The target is a Microbacteriaceae protein of the nucleotidyl transferase AbiEii/AbiGii toxin family. The site spans strands, loops and helices, and mixes aromatic and small nonpolar side chains with many charged ones.

Target sequence, possibly one domain of the protein: MQWDLTQLALTALRDHAFALAGSGAIREHGFMNRPTQDVDLFTNDPDPESFESAVDGLVLEMEITGLSVENVRRAPRFAQLRITTTTGHSVDMDLAVDWRQQDPVALAVGPVLSVEDAVGNKVSALYSRAEARDYLDVDAIRLSGRFTDAQLLSAVAERDAGFDSPTFAGQLEQVIRIRPDRVERYGVSAEQLEAIGQRFVLWAAEIRS

Starting design, a 67-residue minibinder: MKEILEKVKEKLESEPPDFDELMEYIKKYVPNFEEKLFFNIQRGYFRSPNYPELAVKQIARIIKKLQ

Backbone model:
């Protein structure tokens, strides 16, 4: 259901350079399978009139398909839509302008941020905001073996001119503050969260050595 | 330096913020500013209840690194 709505949205947005981003992009690149509530759709076209036109077209296309769309927020370069299906399930879609280093790739769902931009953005989010889902996604990326820790640090440094590795180590250590009930909805047990935390504490120690 | 951070916070607390004006202010007073940071700030404003505090911290780290 969410995947099908994402595919529909990316098709409707095809002329505006939108790509699937965020945790959805991480999932489509094969790093994890956890459910996500929000769909992030990013474009690198900064023109606010083009952005508004894209969102208007998406809303129309969803409504023609029989879906109910609420414009939760609209701004020149940001939109949050709540799409409600005929069965009563809701999906939130965040549309935004963002910078990208590489062109999106075509996957089954449609255009998706390159693996480098999807991963780099997620590690940068851990560095700057450190939300529970950021730890889960970065842990999955690390366990995949597709990126070294040095590559992940370089990806943040490329995306944040203020990058400071001691600060990043501190953010990794903050994983210990995550309560098990904050990740329960992602299918993560208290034992799994403990293991995730130990891996981040070890990584922080490695950065500090 | 503190004046720059206070002005950024003040502009983000406007209702609504003028993000084009904010971008031009940051470009003028924050060396090595990247468009990625601006887009992160704009998106963060709409998605996080503790923005603008996070934005100020990001900019402070950039300014401190240049000193």
């Amino acid at each position: 259901m969410q995947w099908d709505l994402t595919q529909l949205a990316l098709t409707a947005l095809r002329d505006h350079a939108f790509a699937l981003a965020g945790s959805g992009a991480i999932r489509e690149h094969g790093f994890m399978n956890r459910p996500t509530q929000d769909v992030d759709l990013f474009t690198n076209d900064p023109d606010p009139e083009s952005f508004e036109s894209a969102v208007d077209g998406l809303v129309l296309e969803m409504e023609i398909t029989g879906l109910s769309v609420e414009n939760v927020r609209r701004a020149p370069r940001f939109a949050q839509l709540r799409i409600t299906t005929t069965t009563g399930h809701s999906v939130d879609m965040d549309l935004a302008v963002d910078w990208r280093q590489q062109d999106p790739v075509a996957l089954a769902v449609g255009p998706v941020l390159s693996v480098e931009d999807a991963v780099g953005n997620k590690v940068s989010a851990l560095y700057s905001r450190a939300e529970a889902r950021d730890y889960l996604d970065v842990d999955a990326i690390r366990l995949s073996g597709r990126f070294t820790d040095a590559q992940l640090l370089s990806a943040v440094a490329e995306r944040d001119a203020g990058f400071d590795s001691p600060t990043f180590a501190g953010q990794l250590e903050q994983v210990i503050r995550i309560r098990p009930d904050r990740v329960e909805r992602y299918g993560v047990s208290a034992e799994q969260l403990e293991a995730i935390g130990q891996r981040f504490v070890l990584w922080a120690a490695e950065i500090r050595s | 330096m503190k004046e720059i951070l206070e002005k950024v916070k003040e502009k983000l607390e406007s209702e609504p913020p003028d993000f084009d004006e904010l971008m031009e202010y940051i470009k003028k007073y924050v060396p090595n500013f990247e468009e990625k940071l601006f887009f992160n700030i704009q998106r963060g404003y709409f998605r996080s209840p503790n923005y603008p505090e996070l934005a100020v911290k990001q900019i402070a780290r950039i300014i401190k690194k240049l000193q």

All structures and outcomes here are computed predictions, and none comes from an assay.

At the start, the binder's third helix lies against a target patch that includes Phe42, Phe78, Ala96 and Asp98. Its fourth helix meets target Tyr127, Ala161 and Gly162, and Asp20 on its second helix forms a salt bridge with target Arg77. Swaps always refer to the binder, and each trial is compared with the working design, the best so far.

Trial 1 makes Lys36Leu + Arg43Tyr + Ile62Tyr, and predicted affinity falls sharply. Lys36 and Arg43, on the third helix, both pair with target Asp98 beforehand, while Ile62 on the fourth rests on target Ala161 and Gly162. The variant has no reliable pose. Removing both positive partners of Asp98 is a plausible cause, though the bulky ring at 62 may contribute.

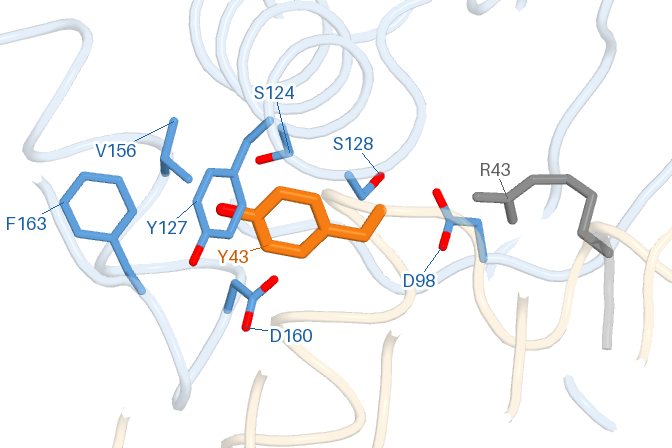
Arg43Tyr laid onto the earlier pose near target Asp98, Ser124, Tyr127 and Asp160, with the old side chain gray, the new one orange and target residues blue. Throughout, dashed lines are the polar contacts of just the one model drawn; the discussion ignores those that don't recur across predictions.

Trial 2, Phe46Tyr, is predicted to be helpful and becomes the working design. This third-helix ring keeps its packing against target Arg73, Ala75 and Phe78, and the residue's backbone now hydrogen-bonds to Arg73. Binder Glu34 also gains hydrogen bonds to the backbone of target Asp160 and Ala161. The added hydroxyl has no evident partner, so the benefit may come from slightly different seating.

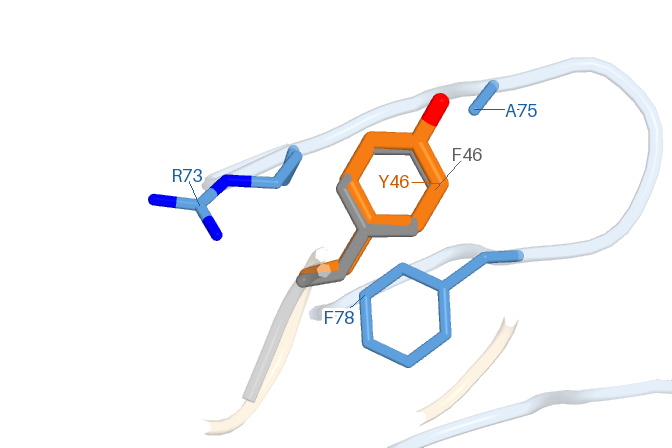
Phe46Tyr with target Arg73, Ala75 and Phe78.

In trial 3, Gln42Glu + Gly44Asn + Arg47Met, all on the third helix, scores above the working design and replaces it. Glu42 adds a salt bridge to the packing that glutamine offers target Arg77. Met47 gives up arginine's bridges to target Asp40 and Asp94 and lies against target Phe42, Phe78 and Asp94. That may also ease repulsion from target Arg129 and Arg133, close to Arg47 at the start. Asn44 only grazes target Ser128, and the binder's Glu34 contacts disappear. No swap can be credited alone.

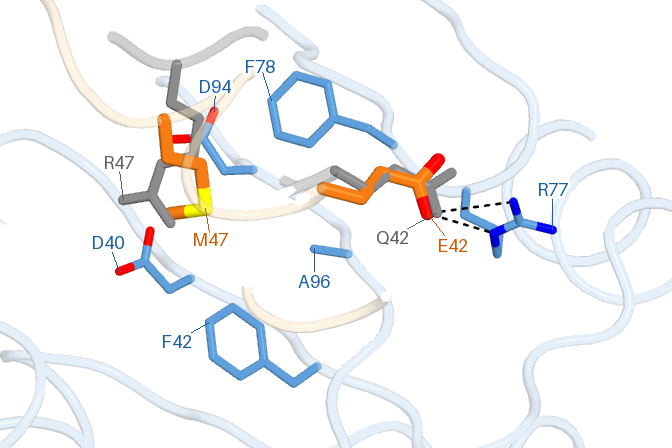
Arg47Met and Gln42Glu with target Asp40, Phe42, Arg77, Phe78 and Asp94.

Trial 4 tries Phe39Leu, which is predicted to be harmless but no gain, so the working design stays. On the third helix, leucine still covers target Pro46 and Val97 and loses the ring's contact with target Arg77. A smaller hydrophobic side chain seems sufficient here.

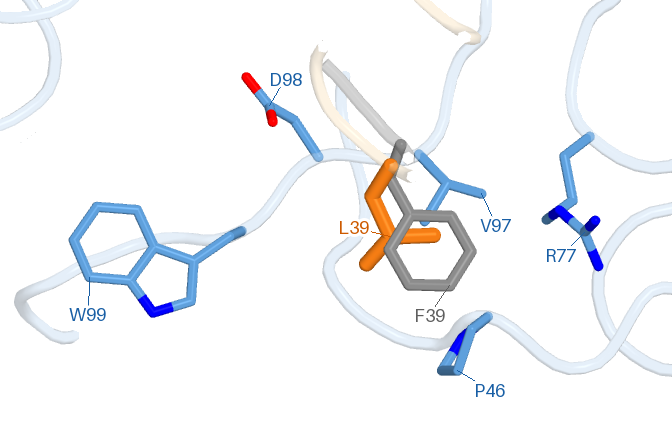
Phe39Leu with target Pro46, Arg77, Val97 and Trp99.

Trial 5 combines Asp20Gly + Tyr45Pro + Ser48Asp + Ile62Leu and scores far below the working design. No dependable pose emerges. Gly20 removes a salt bridge to target Arg77, and proline probably distorts the third helix, even though Tyr45 has no lasting target contact. Asp48 puts a negative charge in a loop near target Glu131, and Leu62 reshapes the contact with target Ala161 and Gly162. Any of these could contribute.

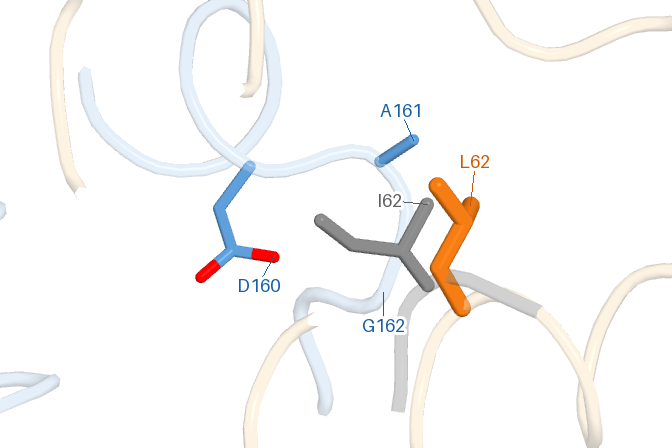
Ile62Leu with target Asp160, Ala161 and Gly162.

With Phe19Asp + Glu42Asn + Tyr45Leu in trial 6, predicted affinity falls steeply. Asp19, on the second helix, gains a salt bridge to target Arg77, but the shorter, neutral Asn42 loses both the bridge and the packing there. Leu45 stays clear of the target, and binder Arg61 loses its hydrogen bond to target Tyr127. The new bridge does not compensate, and replacing Phe19 with a charge may also weaken the binder's own fold.

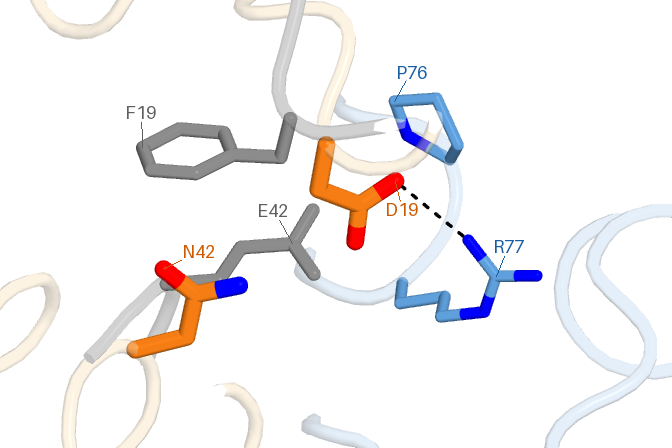
Phe19Asp and Glu42Asn with target Pro76 and Arg77.

Trial 7, Asn44Ala + Tyr46Arg + Leu54Val, is predicted to be harmful. Arg46 keeps contact with target Phe78 but turns from packing on Arg73 and Ala75 toward Ala96 and a salt bridge with Asp98. Ala44 loses a faint touch on target Ser128, and Val54, on the fourth helix, settles against target Arg129. The pose shifts and binder Asp20 parts from target Arg77, suggesting that the ring at 46 helps hold the binder in register.

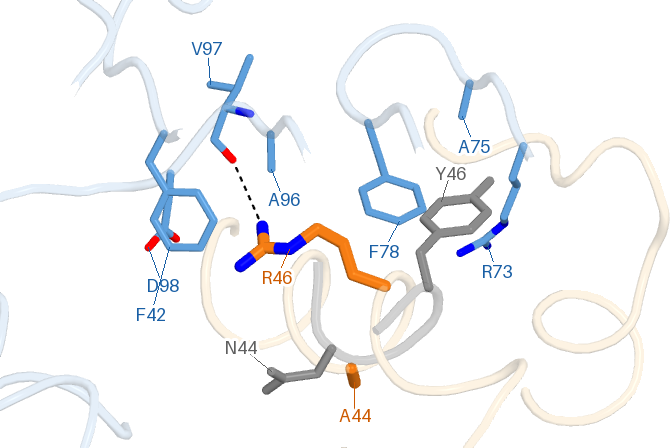
Tyr46Arg and Asn44Ala with target Arg73, Ala75, Phe78, Ala96 and Asp98.

Trial 8 makes Leu37Ile + Phe39Trp + Arg43Ala + Gln58Phe, and the result scores below the working design. Alanine cannot reproduce Arg43's salt bridge to target Asp98 or its packing on target Phe42, which is the likeliest cost. Trp39 reaches the same target residues as phenylalanine, Ile37 remains peripheral, and Phe58 on the fourth helix leans on target Asp160. Binder Arg61 trades its hydrogen bond to target Tyr127 for packing there and a bridge to Asp160.

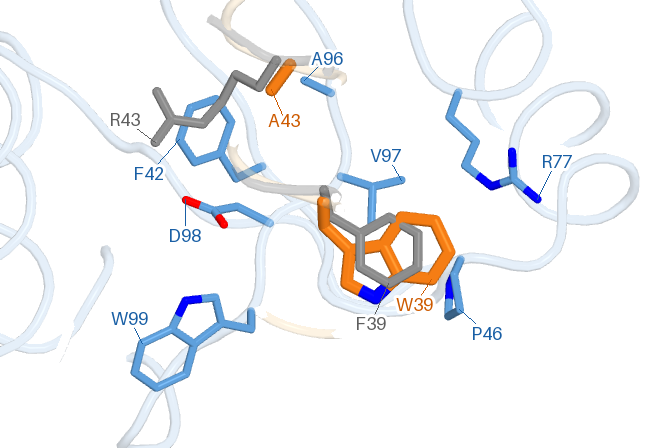
Phe39Trp and Arg43Ala with target Phe42, Pro46, Ala96, Val97 and Asp98.

Trial 9 brings Asn40Leu + Arg43Lys + Gln58Asn, and predicted affinity rises, making this the working design. Lysine preserves both the charge pair with target Asp98 and the packing on target Phe42 and Ala96. Leu40, on the third helix, lightly touches target Asp98, Ser124, Arg159 and Asp160, while Asn58 brushes target Ser128. New hydrogen bonds link binder Lys36 to the backbone of target Glu158, and binder Ser48 to target Glu131. The gain may come from several small adjustments together.

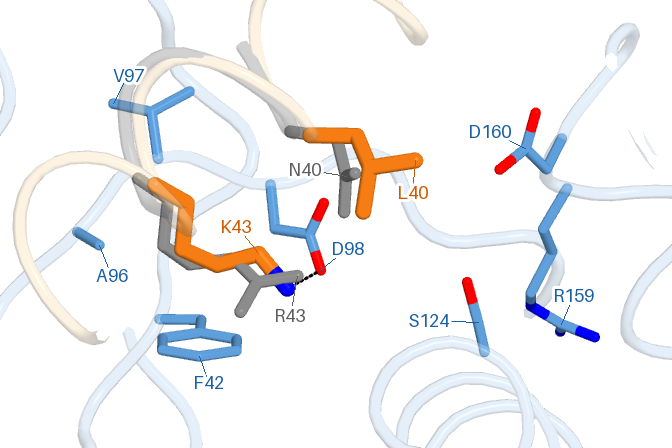
Arg43Lys and Asn40Leu with target Phe42, Asp98, Ser124, Arg159 and Asp160.

In trial 10, Pro49Glu is predicted to be very harmful. The proline sits in the loop after the third helix and hardly meets target Glu131. Glutamate forms a salt bridge with target Arg73, but binder Asp20 loses target Arg77, and binder Lys43 leaves target Phe42 and Ala96. Proline's rigidity may set the loop's shape, or the new bridge may draw the binder out of place.

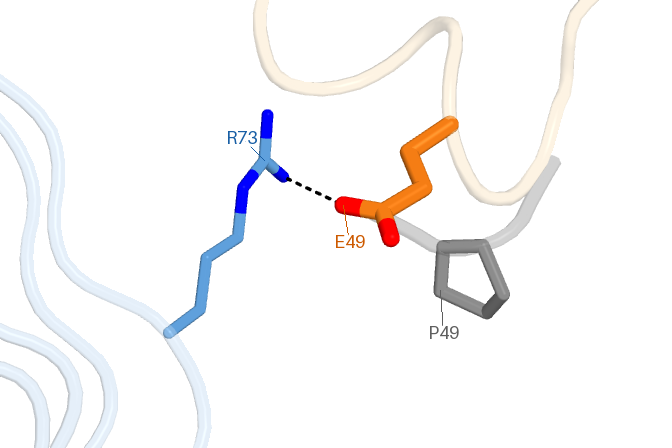
Pro49Glu with target Arg73, the old binder laid onto the new pose.

Trial 11, Leu37Asp + Phe39Leu + Tyr45Phe + Tyr51Glu, scores above the working design and is carried forward. The swapped positions contribute little contact. Asp37 gives up packing on target Asp160, Leu39 keeps only target Val97, Phe45 skims target Arg73, and Glu51 in the loop has no stable partner. Elsewhere, binder Lys36, Asn58 and Ile62 gain packing on target Arg159, Ser128 and Ala161 respectively, while Lys43 and Met47 lose some. Phe39Leu alone is neutral in trial 4, and the contacts do not clearly explain this gain.

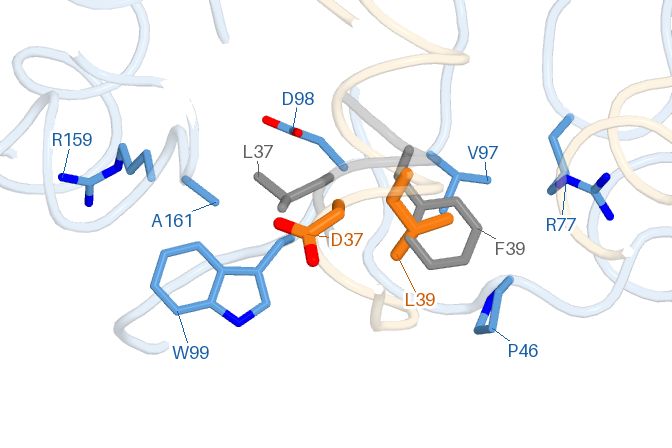
Phe39Leu and Leu37Asp with target Val97, Trp99, Arg159 and Ala161.

Trial 12 makes Glu42Asp + Lys43His + Tyr46Arg, and predicted affinity falls a long way. Aspartate keeps the charge but appears too short to hold target Arg77. Histidine, shorter and mostly neutral, loses target Asp98 and Phe42. Of the tyrosine's partners, Arg46 retains only target Phe78. Binder Asp20 loses its bridge as well, so several anchors give way at once.

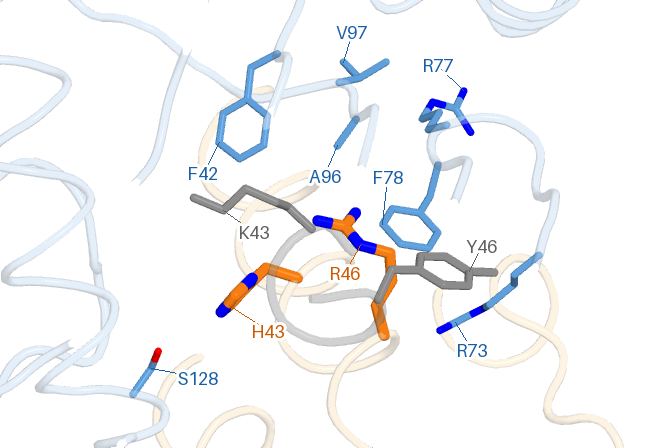
Tyr46Arg and Lys43His with target Phe42, Arg73, Phe78 and Ser128.

Trial 13, Pro16Met + Lys28Glu + Ile41Val, leaves predicted affinity about level, and the working design stands. The positions lie in a loop, the second helix and the third helix respectively. None has a lasting target contact before or after, which fits the lack of change.

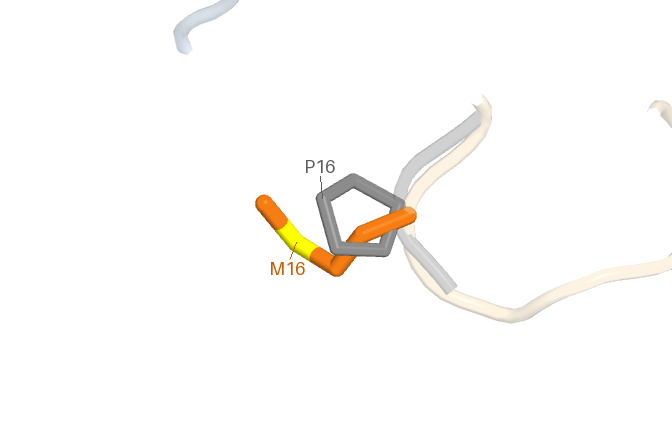
Pro16Met, with no target residue close enough to draw.

In trial 14, Glu15Asp + Tyr29Arg + Phe38Met + Ile63Val scores far below the working design. None of the original residues holds the target, and among the replacements only Met38, on the third helix, grazes target Arg77. Yet binder Asp20 loses its bridge to Arg77, and binder Tyr46 stops packing on target Arg73. Tyr29, Phe38 and Ile63, spread across three helices, may support the binder's core, so the damage could be indirect.

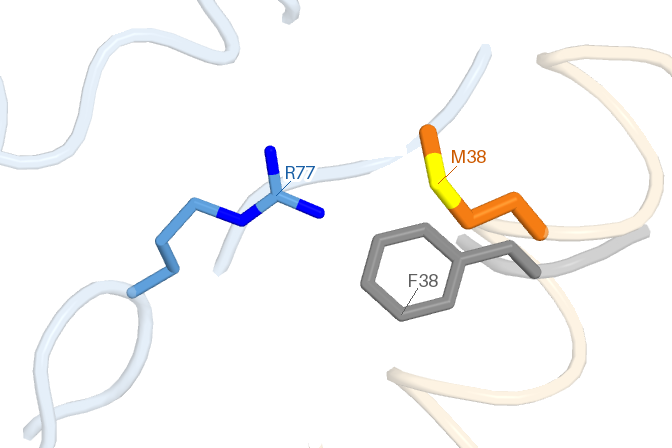
Phe38Met with target Arg77.

Trial 15 tries Met47Lys + Glu51Arg + Leu54Ile, with no appreciable change in predicted affinity, and is not adopted. Lys47 restores salt bridges to target Asp40 and Asp94 but leaves target Phe42. Arg51 pairs with target Glu131 and hydrogen-bonds to the backbone of Arg129, while Ile54 covers target Ser128 as well as Arg129. Binder Asn58 loses its hold on Ser128. The gains may be offset by these losses and by the cost of taking charges out of water.

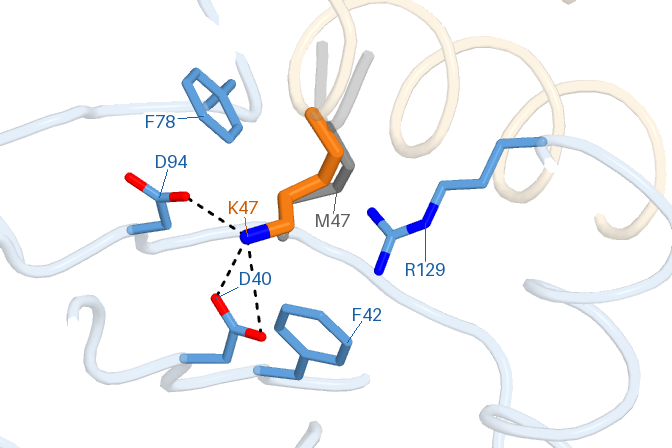
Met47Lys with target Asp40, Phe42, Phe78, Asp94 and Arg129.

Trial 16, Asp37Thr + Glu42Ile + Ile62Met, scores level with the working design, which is kept. Thr37 stays marginal beside target Ala161, and Met62 covers target Ala161 and Gly162 as isoleucine does. Ile42 packs on target Arg77 without a salt bridge, suggesting that contact with this arginine may matter more than charge at position 42.

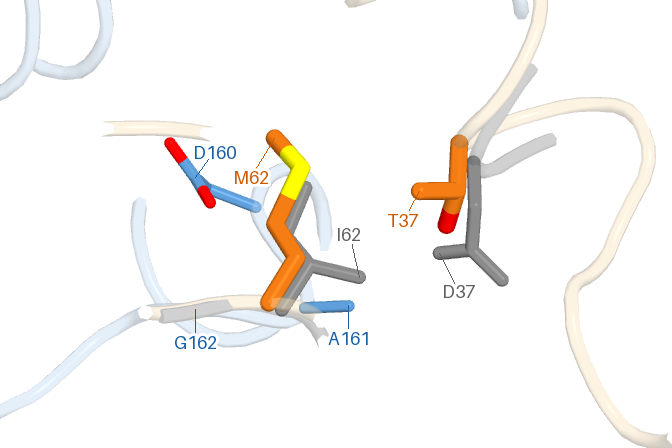
Ile62Met and Asp37Thr with target Asp160, Ala161 and Gly162.

The best design overall comes from trial 11 and carries the swaps of trials 2, 3, 9 and 11. It scores far above the start, and its interface is predicted with confidence.

Final design: MKEILEKVKEKLESEPPDFDELMEYIKKYVPNFEEKDFLLIEKNFYMSPNEPELAVKNIARIIKKLQ

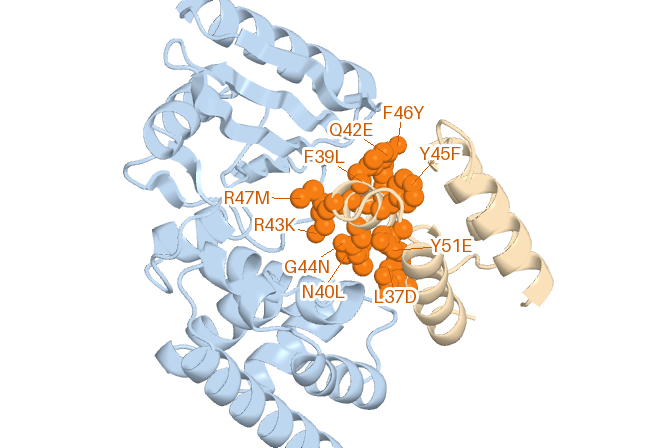
The whole final complex, with the target pale blue, the binder pale orange and side chains that differ from the start as orange spheres.

The predictions favor a binder anchored by its third helix. Position 46 suits an aromatic ring, tyrosine over phenylalanine, against target Arg73, Ala75 and Phe78. Position 43 suits lysine or arginine, long enough to pack on target Phe42 and pair with Asp98. Target Arg77 is best met by binder Asp20 together with a side chain at 42 that packs against it, such as glutamate or isoleucine. Leucine or phenylalanine at 39 covers target Val97, and methionine or lysine serves at 47 near target Asp94. Binder Lys36 lies along target Trp99 and Arg159. On the fourth helix, the favored arrangement has Leu54 on target Arg129, Asn58 on Ser128, Arg61 hydrogen-bonded to Tyr127, and isoleucine or methionine at 62 over Ala161 and Gly162.

Arginine at 46, tyrosine, alanine or histidine at 43, and asparagine or aspartate at 42 appear only in lower-scoring variants, though always alongside other swaps. The predictions also favor keeping Pro49, keeping proline out of the third helix, and preserving the hydrophobic residues that probably support the fold. Extra salt bridges bring no reliable predicted gain, and every variant that loses the one between binder Asp20 and target Arg77 scores lower.